# Fitting a minibinder to a YqcI/YcgG family protein

Let's begin with a phenylalanine. It sits on a helix of our target, a YqcI/YcgG family protein from Streptomycetaceae, offering an aromatic ring in a site otherwise rich in charged side chains. Our starting binder, a minibinder of 65 residues, reaches it with both its first and third helices.

Here is the target: MADPHLTAPSDAVRAMEPIVNGTLCPFATKARLRGAPCFDPLRTLRENLEDSVEPLLAFSRDAEREGLDGFLYRFPAAAVGTGVEELGELVRLLVDVLAEADPVCPAGRDRAEILGGKWRFRFAGIDYFLAVFSPVYGADHSRSTFGITDSVFLMMQPNSSFHARLGAQGRKTRAKIRAKFTDAHGGYPSYETEAFKFVLPLRHEDPPVEWYDAEISRLKVAG

And here is the starting binder: GIRDEFSEEQLRALVWFTRFVWGDKELAKRLEKAWEEGSEESADFILSVLAEALEAMGEDDEDDQ

The two are predicted to dock like this:
């Protein structure tokens, strides 16, 4: 019998539709999203995240072969909070839970590598980008929920999705692009590490949110 | 030119990722403007943004093959 969870859109994927529409995603009707299990309010946040491990492992095995674009969590705003500091705590917990459960490479966040630009979030052999969307962000903000007030969303996007959508599949193609512009990498902060972008600050000019520290700054001010 | 090597669909994906995934609204606007202008300098700009984005992602485990 087919697993009903695998044959029907998750609540998270259906609920994210205003975000997809509001961003005018150029592949919206073709985006291949899968959802984490529906949040269970009778379980702790950590237990809910642990429940997502097996579905995410299945997603990870299929991501490149099936051209999957993202694995999506939906959290009740009341359960996780919506403010930037609370979003940082959510990401830190998720990264730690997944790293502890990873059967391939049980590693986690590493502050020195994050600050040095070497760290990537890796799970099941896949590099993932994390993007958090929250009601705290205004309508013109990149991480806006476009009118959704009761949920926070976290999308895990495998690197294969970026490569496929940007026309950069294949190591030779990427090497050719990089060779043209060997001086493109530089400046602070630029694209030195994706970890700085998992939780965006309220304003573009604010310093990066330091979700990866055990103690997160509670004040985000224009730099 | 850039349109021979980079489709409009790939540009729109780059704009979308820049604006909504990487959170850089102003860079995304500059990419759209460069595409409309179509000059050699604009093409170099678009490719430089792509190259920088790819550098930020890093390589997969097969980089040494």
């Amino acid at each position: 019998m087919a697993d009903p969870h695998l044959t029907a859109p998750s609540d998270a994927v259906r609920a994210m539709e205003p975000i997809v529409n509001g961003t005018l995603c150029p592949f919206a009707t073709k985006a291949r999203l899968r959802g984490a299990p529906c949040f269970d309010p009778l379980r702790t946040l950590r237990e809910n995240l642990e429940d997502s491990v097996e579905p995410l492992l299945a997603f990870s095995r299929d991501a490149e072969r099936e051209g999957l674009d993202g694995f999506l969590y939906r959290f009740p705003a009341a359960a996780v909070g919506t403010g930037v500091e609370e979003l940082g705590e959510l990401v830190r917990l998720l990264v730690d839970v997944l790293a502890e459960a990873d059967p391939v490479c049980p590693a986690g966040r590493d502050r020195a590598e994050i600050l040095g630009g070497k760290w990537r979030f890796r799970f099941a052999g896949i590099d993932y980008f994390l993007a958090v969307f929250s009601p705290v962000y205004g309508a013109d903000h990149s991480r806006s929920t476009f009118g959704i007030t009761d949920s926070v969303f976290l999308m895990m996007q495998p690197n294969s999705s970026f490569h496929a959508r940007l026309g950069a599949q294949g190591r030779k193609t990427r090497a050719k692009i990089r060779a043209k512009f060997t001086d493109a990498h530089g400046g602070y902060p630029s694209y030195e590490t994706e970890a700085f972008k998992f939780v965006l600050p309220l304003r573009h000019e604010d310093p990066p949110v330091e979700w990866y520290d055990a103690e997160i700054s509670r004040l985000k001010v224009a730099g | 030119g850039i349109r021979d090597e980079f489709s409009e669909e790939q540009l729109r994906a780059l704009v979308w990722f820049t604006r909504f995934v990487w959170g850089d609204k102003e860079l995304a606007k500059r990419l759209e403007k460069a595409w409309e202008e179509g000059s050699e300098e604009s093409a170099d700009f678009i490719l430089s943004v792509l190259a920088e984005a790819l550098e930020a992602m890093g390589e997969d485990d097969e980089d040494d093959q």

That phenylalanine is the target's F162. Every structure and binding effect we discuss is a computational prediction, with no experimental measurement behind it. Each mutant carries substitutions in the binder and is compared with the baseline, the best design so far.

## The edges of the interface

We start with G23N, which is predicted to weaken binding. This binder glycine, in the loop after helix 1, only grazes target S142, L200 and H204. With asparagine, the binder cannot be placed reliably. Perhaps the turn needs glycine's flexibility.

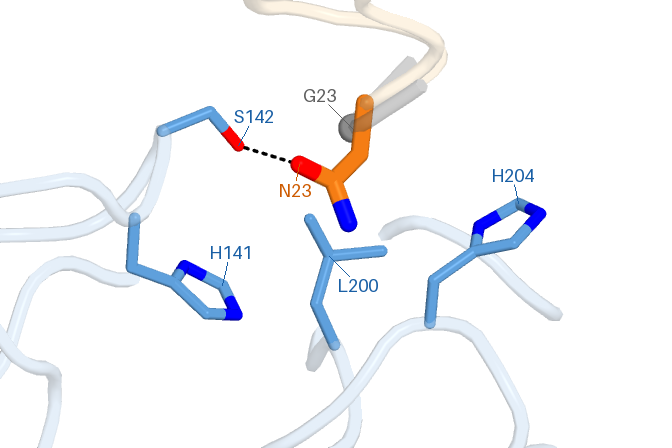
G23N near target S142, L200 and H204, with the old side chain in gray, the new one in orange and target residues in blue. Each close-up shows one of several predicted models, with close polar atoms joined by dashes; a bond that most other predictions lack is treated as absent in the text.

Next come E59Q and D63N, together predicted to weaken binding. In the binder's tail, E59 forms salt bridges with target R174 and R178, while D63 brushes target R171. Removing negative charge beside these arginines plausibly costs attraction, but the mutant's pose is uncertain and we cannot separate the substitutions.

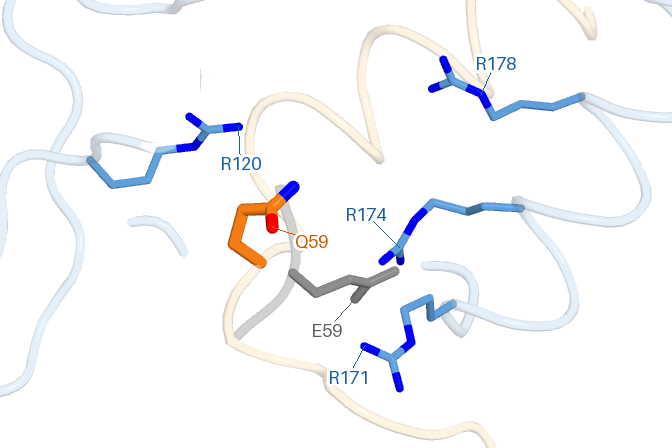
E59Q among target R171, R174 and R178.

For R19M, in helix 1, the prediction is weaker binding. Binder R19 hydrogen-bonds to target S142 through its backbone. Methionine could do that too, yet no dependable pose emerges, so this contact doesn't explain the result.

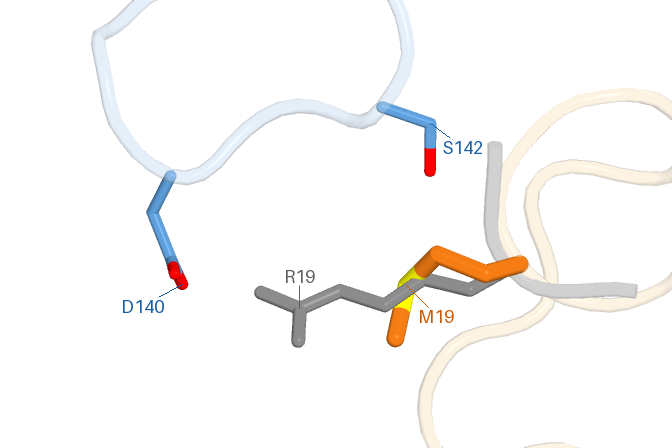
R19M, laid onto the earlier design's pose, beside target D140 and S142.

## Around the target's glutamates

The charge reversal E52R, in helix 3, is predicted to strengthen binding. The glutamate hydrogen-bonds to target S190; the arginine instead forms a salt bridge with target E192. The pose shifts, bringing binder W22 against E192 as well. A positive charge seems better suited to this acidic neighbor, and E52R enters the baseline.

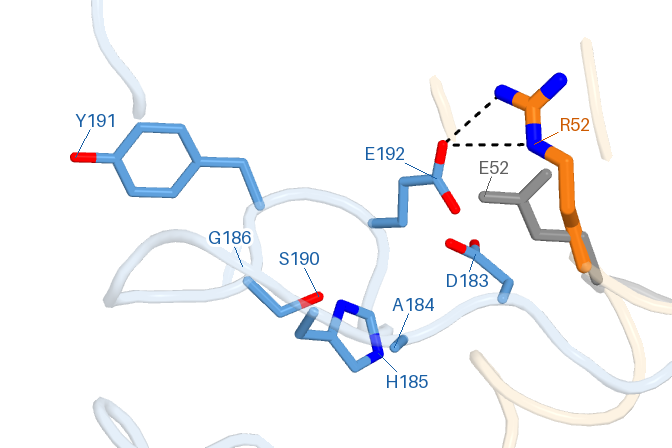
E52R with target S190, Y191 and E192.

Now take F20H with V21R, in helix 1: a large predicted strengthening of binding. Histidine keeps the phenylalanine's contacts with target T23, S142 and R143, and adds hydrogen bonds to the backbones of T23 and S142. Valine lies against target F129 and K197, whereas arginine stretches along F129 and F162, hydrogen-bonds to N159 and R143, and forms a salt bridge with E194.

Binder W22 also gains a hydrogen bond to target E194. Both new side chains appear to combine packing with polar bonding, though neither can take sole credit. We carry both forward.

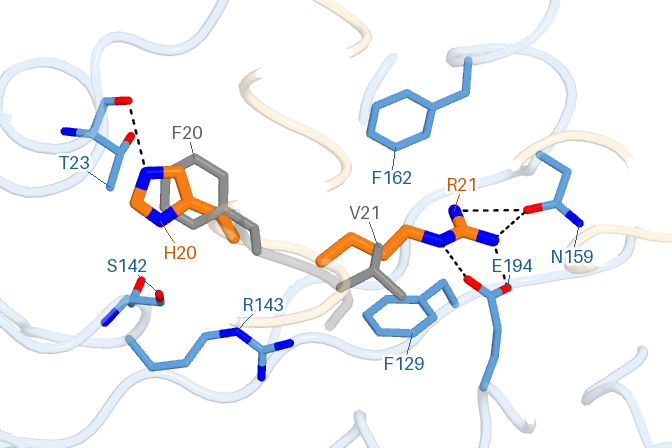
F20H and V21R amid target T23, F129, S142, N159, F162 and E194.

## The surface around F162

Q10F with M57H is predicted to weaken binding. In helix 1, phenylalanine touches target L166 and Q169 but gives up glutamine's hydrogen bond to the L166 backbone. In helix 3, histidine keeps target F162 and bonds to E194, but loses methionine's contacts with R120, N159 and H163. The pose shifts, and binder W16 and H20 lose their hydrogen bonds to target T23, which may outweigh the gains.

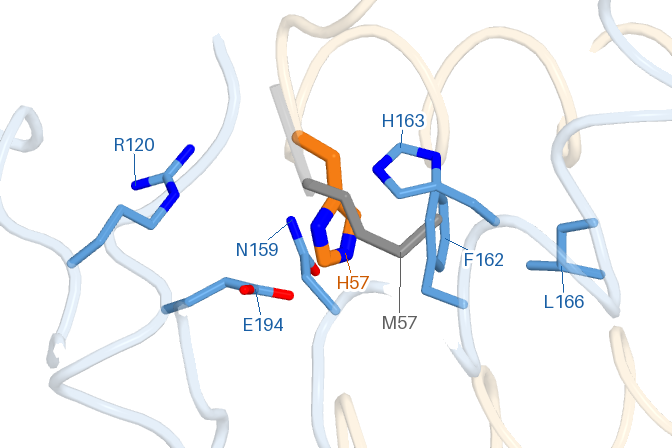
M57H near target N159, F162, H163 and E194.

Weaker binding is also the prediction for R21Y with S48F. Tyrosine retains target F129 and F162 and hydrogen-bonds to Q157, but the links to N159 and E194 disappear as the pose shifts. In helix 3, serine hardly reaches target Y188, while phenylalanine rests on R178 and F181. Extra aromatic packing may be a poor trade for the salt bridge.

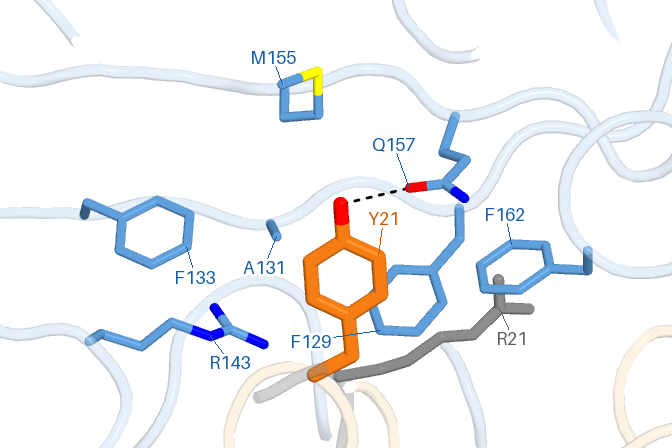
R21Y beside target F129, Q157 and F162.

L54F, in helix 3, leaves predicted binding about the same. Leucine skims target H163, and phenylalanine settles against H163, L166 and R174. The added contact brings no evident benefit, so the baseline keeps leucine.

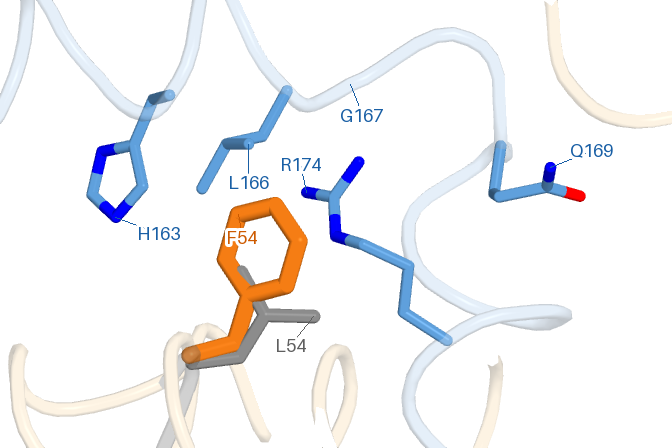
L54F with target H163, L166 and R174.

## Along the binder's first helix

With R19Q, binding is predicted to weaken. The backbone bond to target S142 survives, although binder W16 loses its hydrogen bond to target T23. Like methionine, glutamine removes a positive charge near target D140. That could matter, but we see no salt bridge there to confirm it.

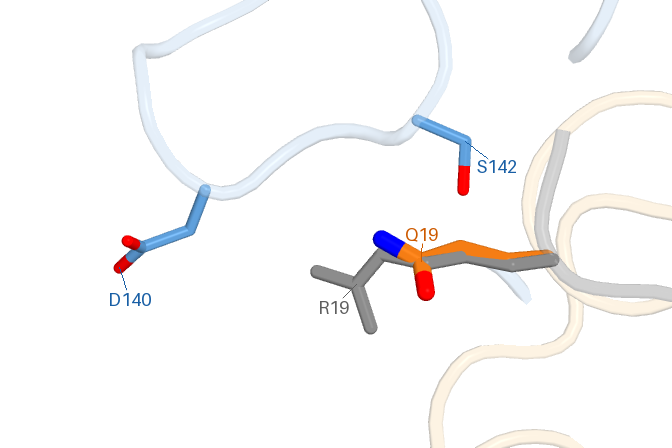
R19Q near target D140 and S142.

L14K is predicted to weaken binding sharply. The leucine makes only glancing contact with target L166, yet with lysine the binder has no trustworthy placement. A charge may be unwelcome beside that nonpolar residue, or may disturb the binder's own packing.

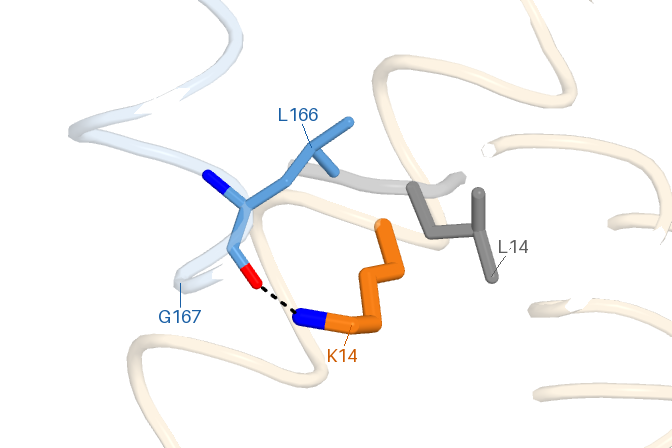
L14K beside target L166 and G167.

Pairing R21I with M57F weakens predicted binding. Isoleucine holds target F129 and the backbone bond to R143, but loses F162, N159 and E194. Phenylalanine at 57 meets target F129 and F162 while leaving H163. Binder W22 also loses its bond to target E194, so the cost may lie in dismantling this polar network.

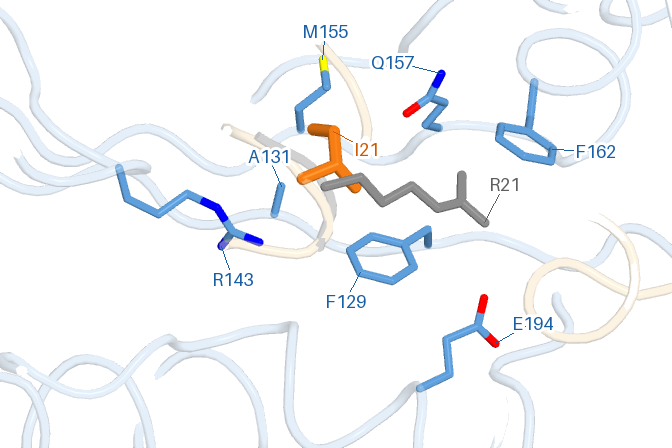
R21I among target F129, R143, F162 and E194.

The mutant combining W22M and K25P is predicted to bind more weakly. Tryptophan lies against target E192 and K197 and hydrogen-bonds to E194; methionine offers just a backbone bond to K197. In helix 2, proline drops lysine's hydrogen bond to the target's D140 backbone and only brushes S142 and H204. Neither new side chain can donate a hydrogen bond, which may explain the outcome.

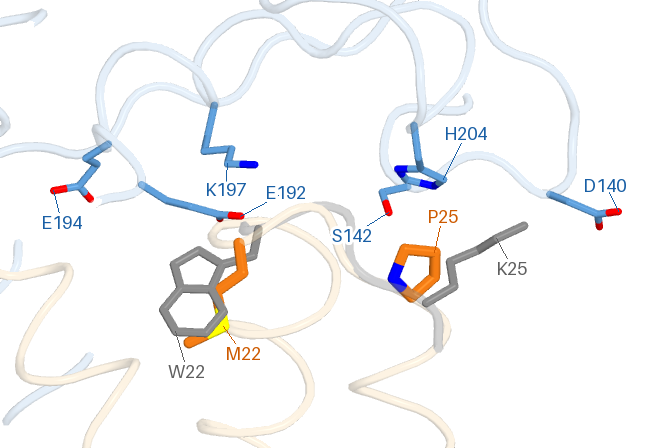
W22M and K25P with target D140, E192, E194 and K197.

## Where the first and third helices meet the target

F17L together with L54V is predicted to strengthen binding. Leucine at 17 keeps the contact with target F162. Valine at 54 nestles against target R174 and I177, where leucine only skims H163. Some contacts disappear, including the salt bridge from binder D44 to target K180. Smaller side chains may let the helices seat better, though we cannot say which matters. Both join the baseline.

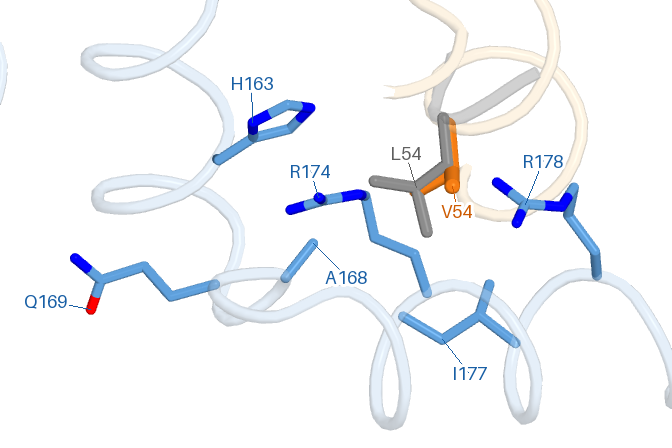
L54V near target H163, R174 and I177.

For V54F with M57I, we get a predicted weakening of binding. Phenylalanine keeps target R174 but exchanges I177 for Q169. Isoleucine preserves methionine's contacts and adds a backbone bond to target H163. Elsewhere, binder R52 and W22 both lose target E192, suggesting that the new shapes disturb the fit farther away.

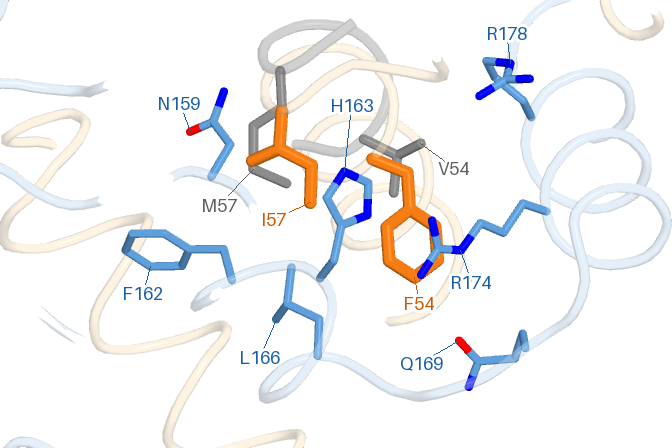
M57I and V54F with target N159, F162, H163, Q169 and R174.

A13Y, in helix 1, is predicted to weaken binding. Alanine touches target R165, while tyrosine also spreads over P26, F27, F162 and L166. Again, binder R52 and W22 lose target E192. The ring may gain local contact at the expense of the overall fit.

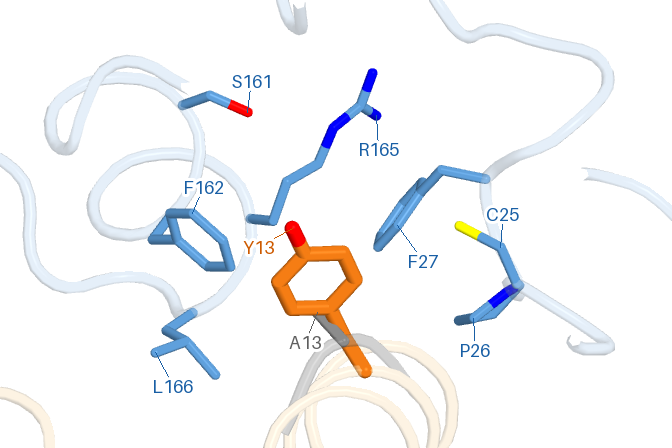
A13Y against target P26, F27, F162, R165 and L166.

## Charged positions across the binder

Combine R19Q with E32Q, and predicted binding weakens greatly. Position 19 keeps its backbone bond to target S142, and position 32, in helix 2, has no lasting target contact before or after. R19Q was unfavorable alone on an earlier baseline, but the contacts don't account for a drop this large.

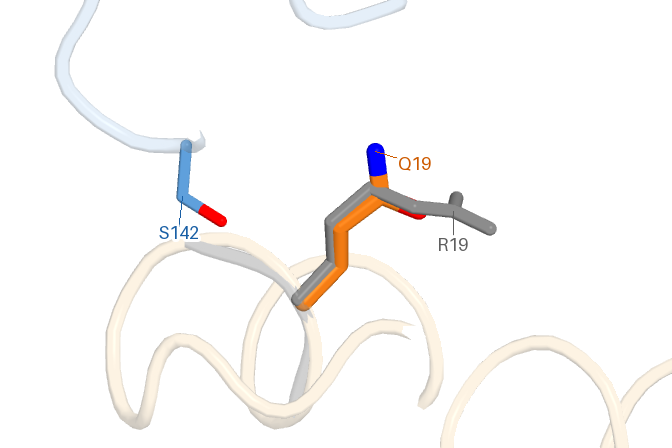
R19Q beside target S142.

L17K with E59D is predicted to make binding much weaker. Lysine still touches target F162 and adds a salt bridge to E194. Aspartate keeps glutamate's bridges to target R171, R174 and R178. Burying a charge against F162 could be costly, as could shortening the acid, but the contacts alone don't settle it.

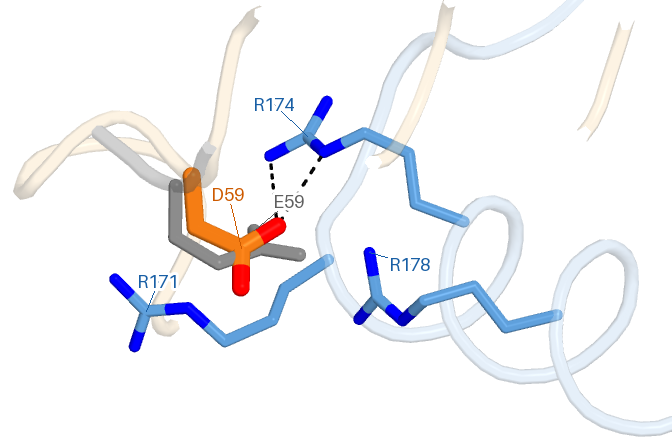
E59D facing target R171, R174 and R178.

## What this target wants

The best design carries F17L, F20H, V21R, E52R and L54V. It is predicted to bind far more strongly than the start, with a confidently modelled interface.

Its sequence is: GIRDEFSEEQLRALVWLTRHRWGDKELAKRLEKAWEEGSEESADFILSVLARAVEAMGEDDEDDQ

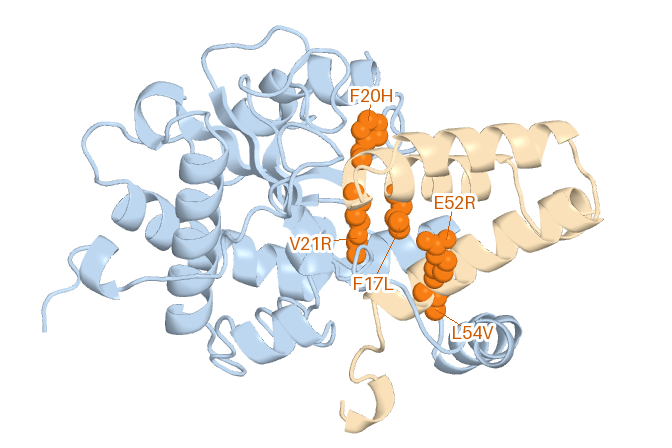
The final complex, with the target in pale blue, the binder in pale orange and side chains that differ from the start as orange spheres.

The predictions favor modest nonpolar side chains along the target's F162, L166 and I177: binder A13, L14, L17, V54 and M57. Binder W16 adds a ring that lies against target P26 and F162 and hydrogen-bonds to T23.

Beside these, they favor side chains that both pack and bond: binder H20 toward target T23 and S142, and binder R21 and W22 toward target E194. Charges should complement their neighbors, with binder R52 facing target E192, K25 facing D140, and E59 facing R171, R174 and R178.

Keep binder G23 and R19, modest as their contacts look. Avoid lysine at 14, and be wary of it at 17. Be cautious, too, about adding rings at 13, 54 or 57, where extra bulk never comes with a predicted gain in binding.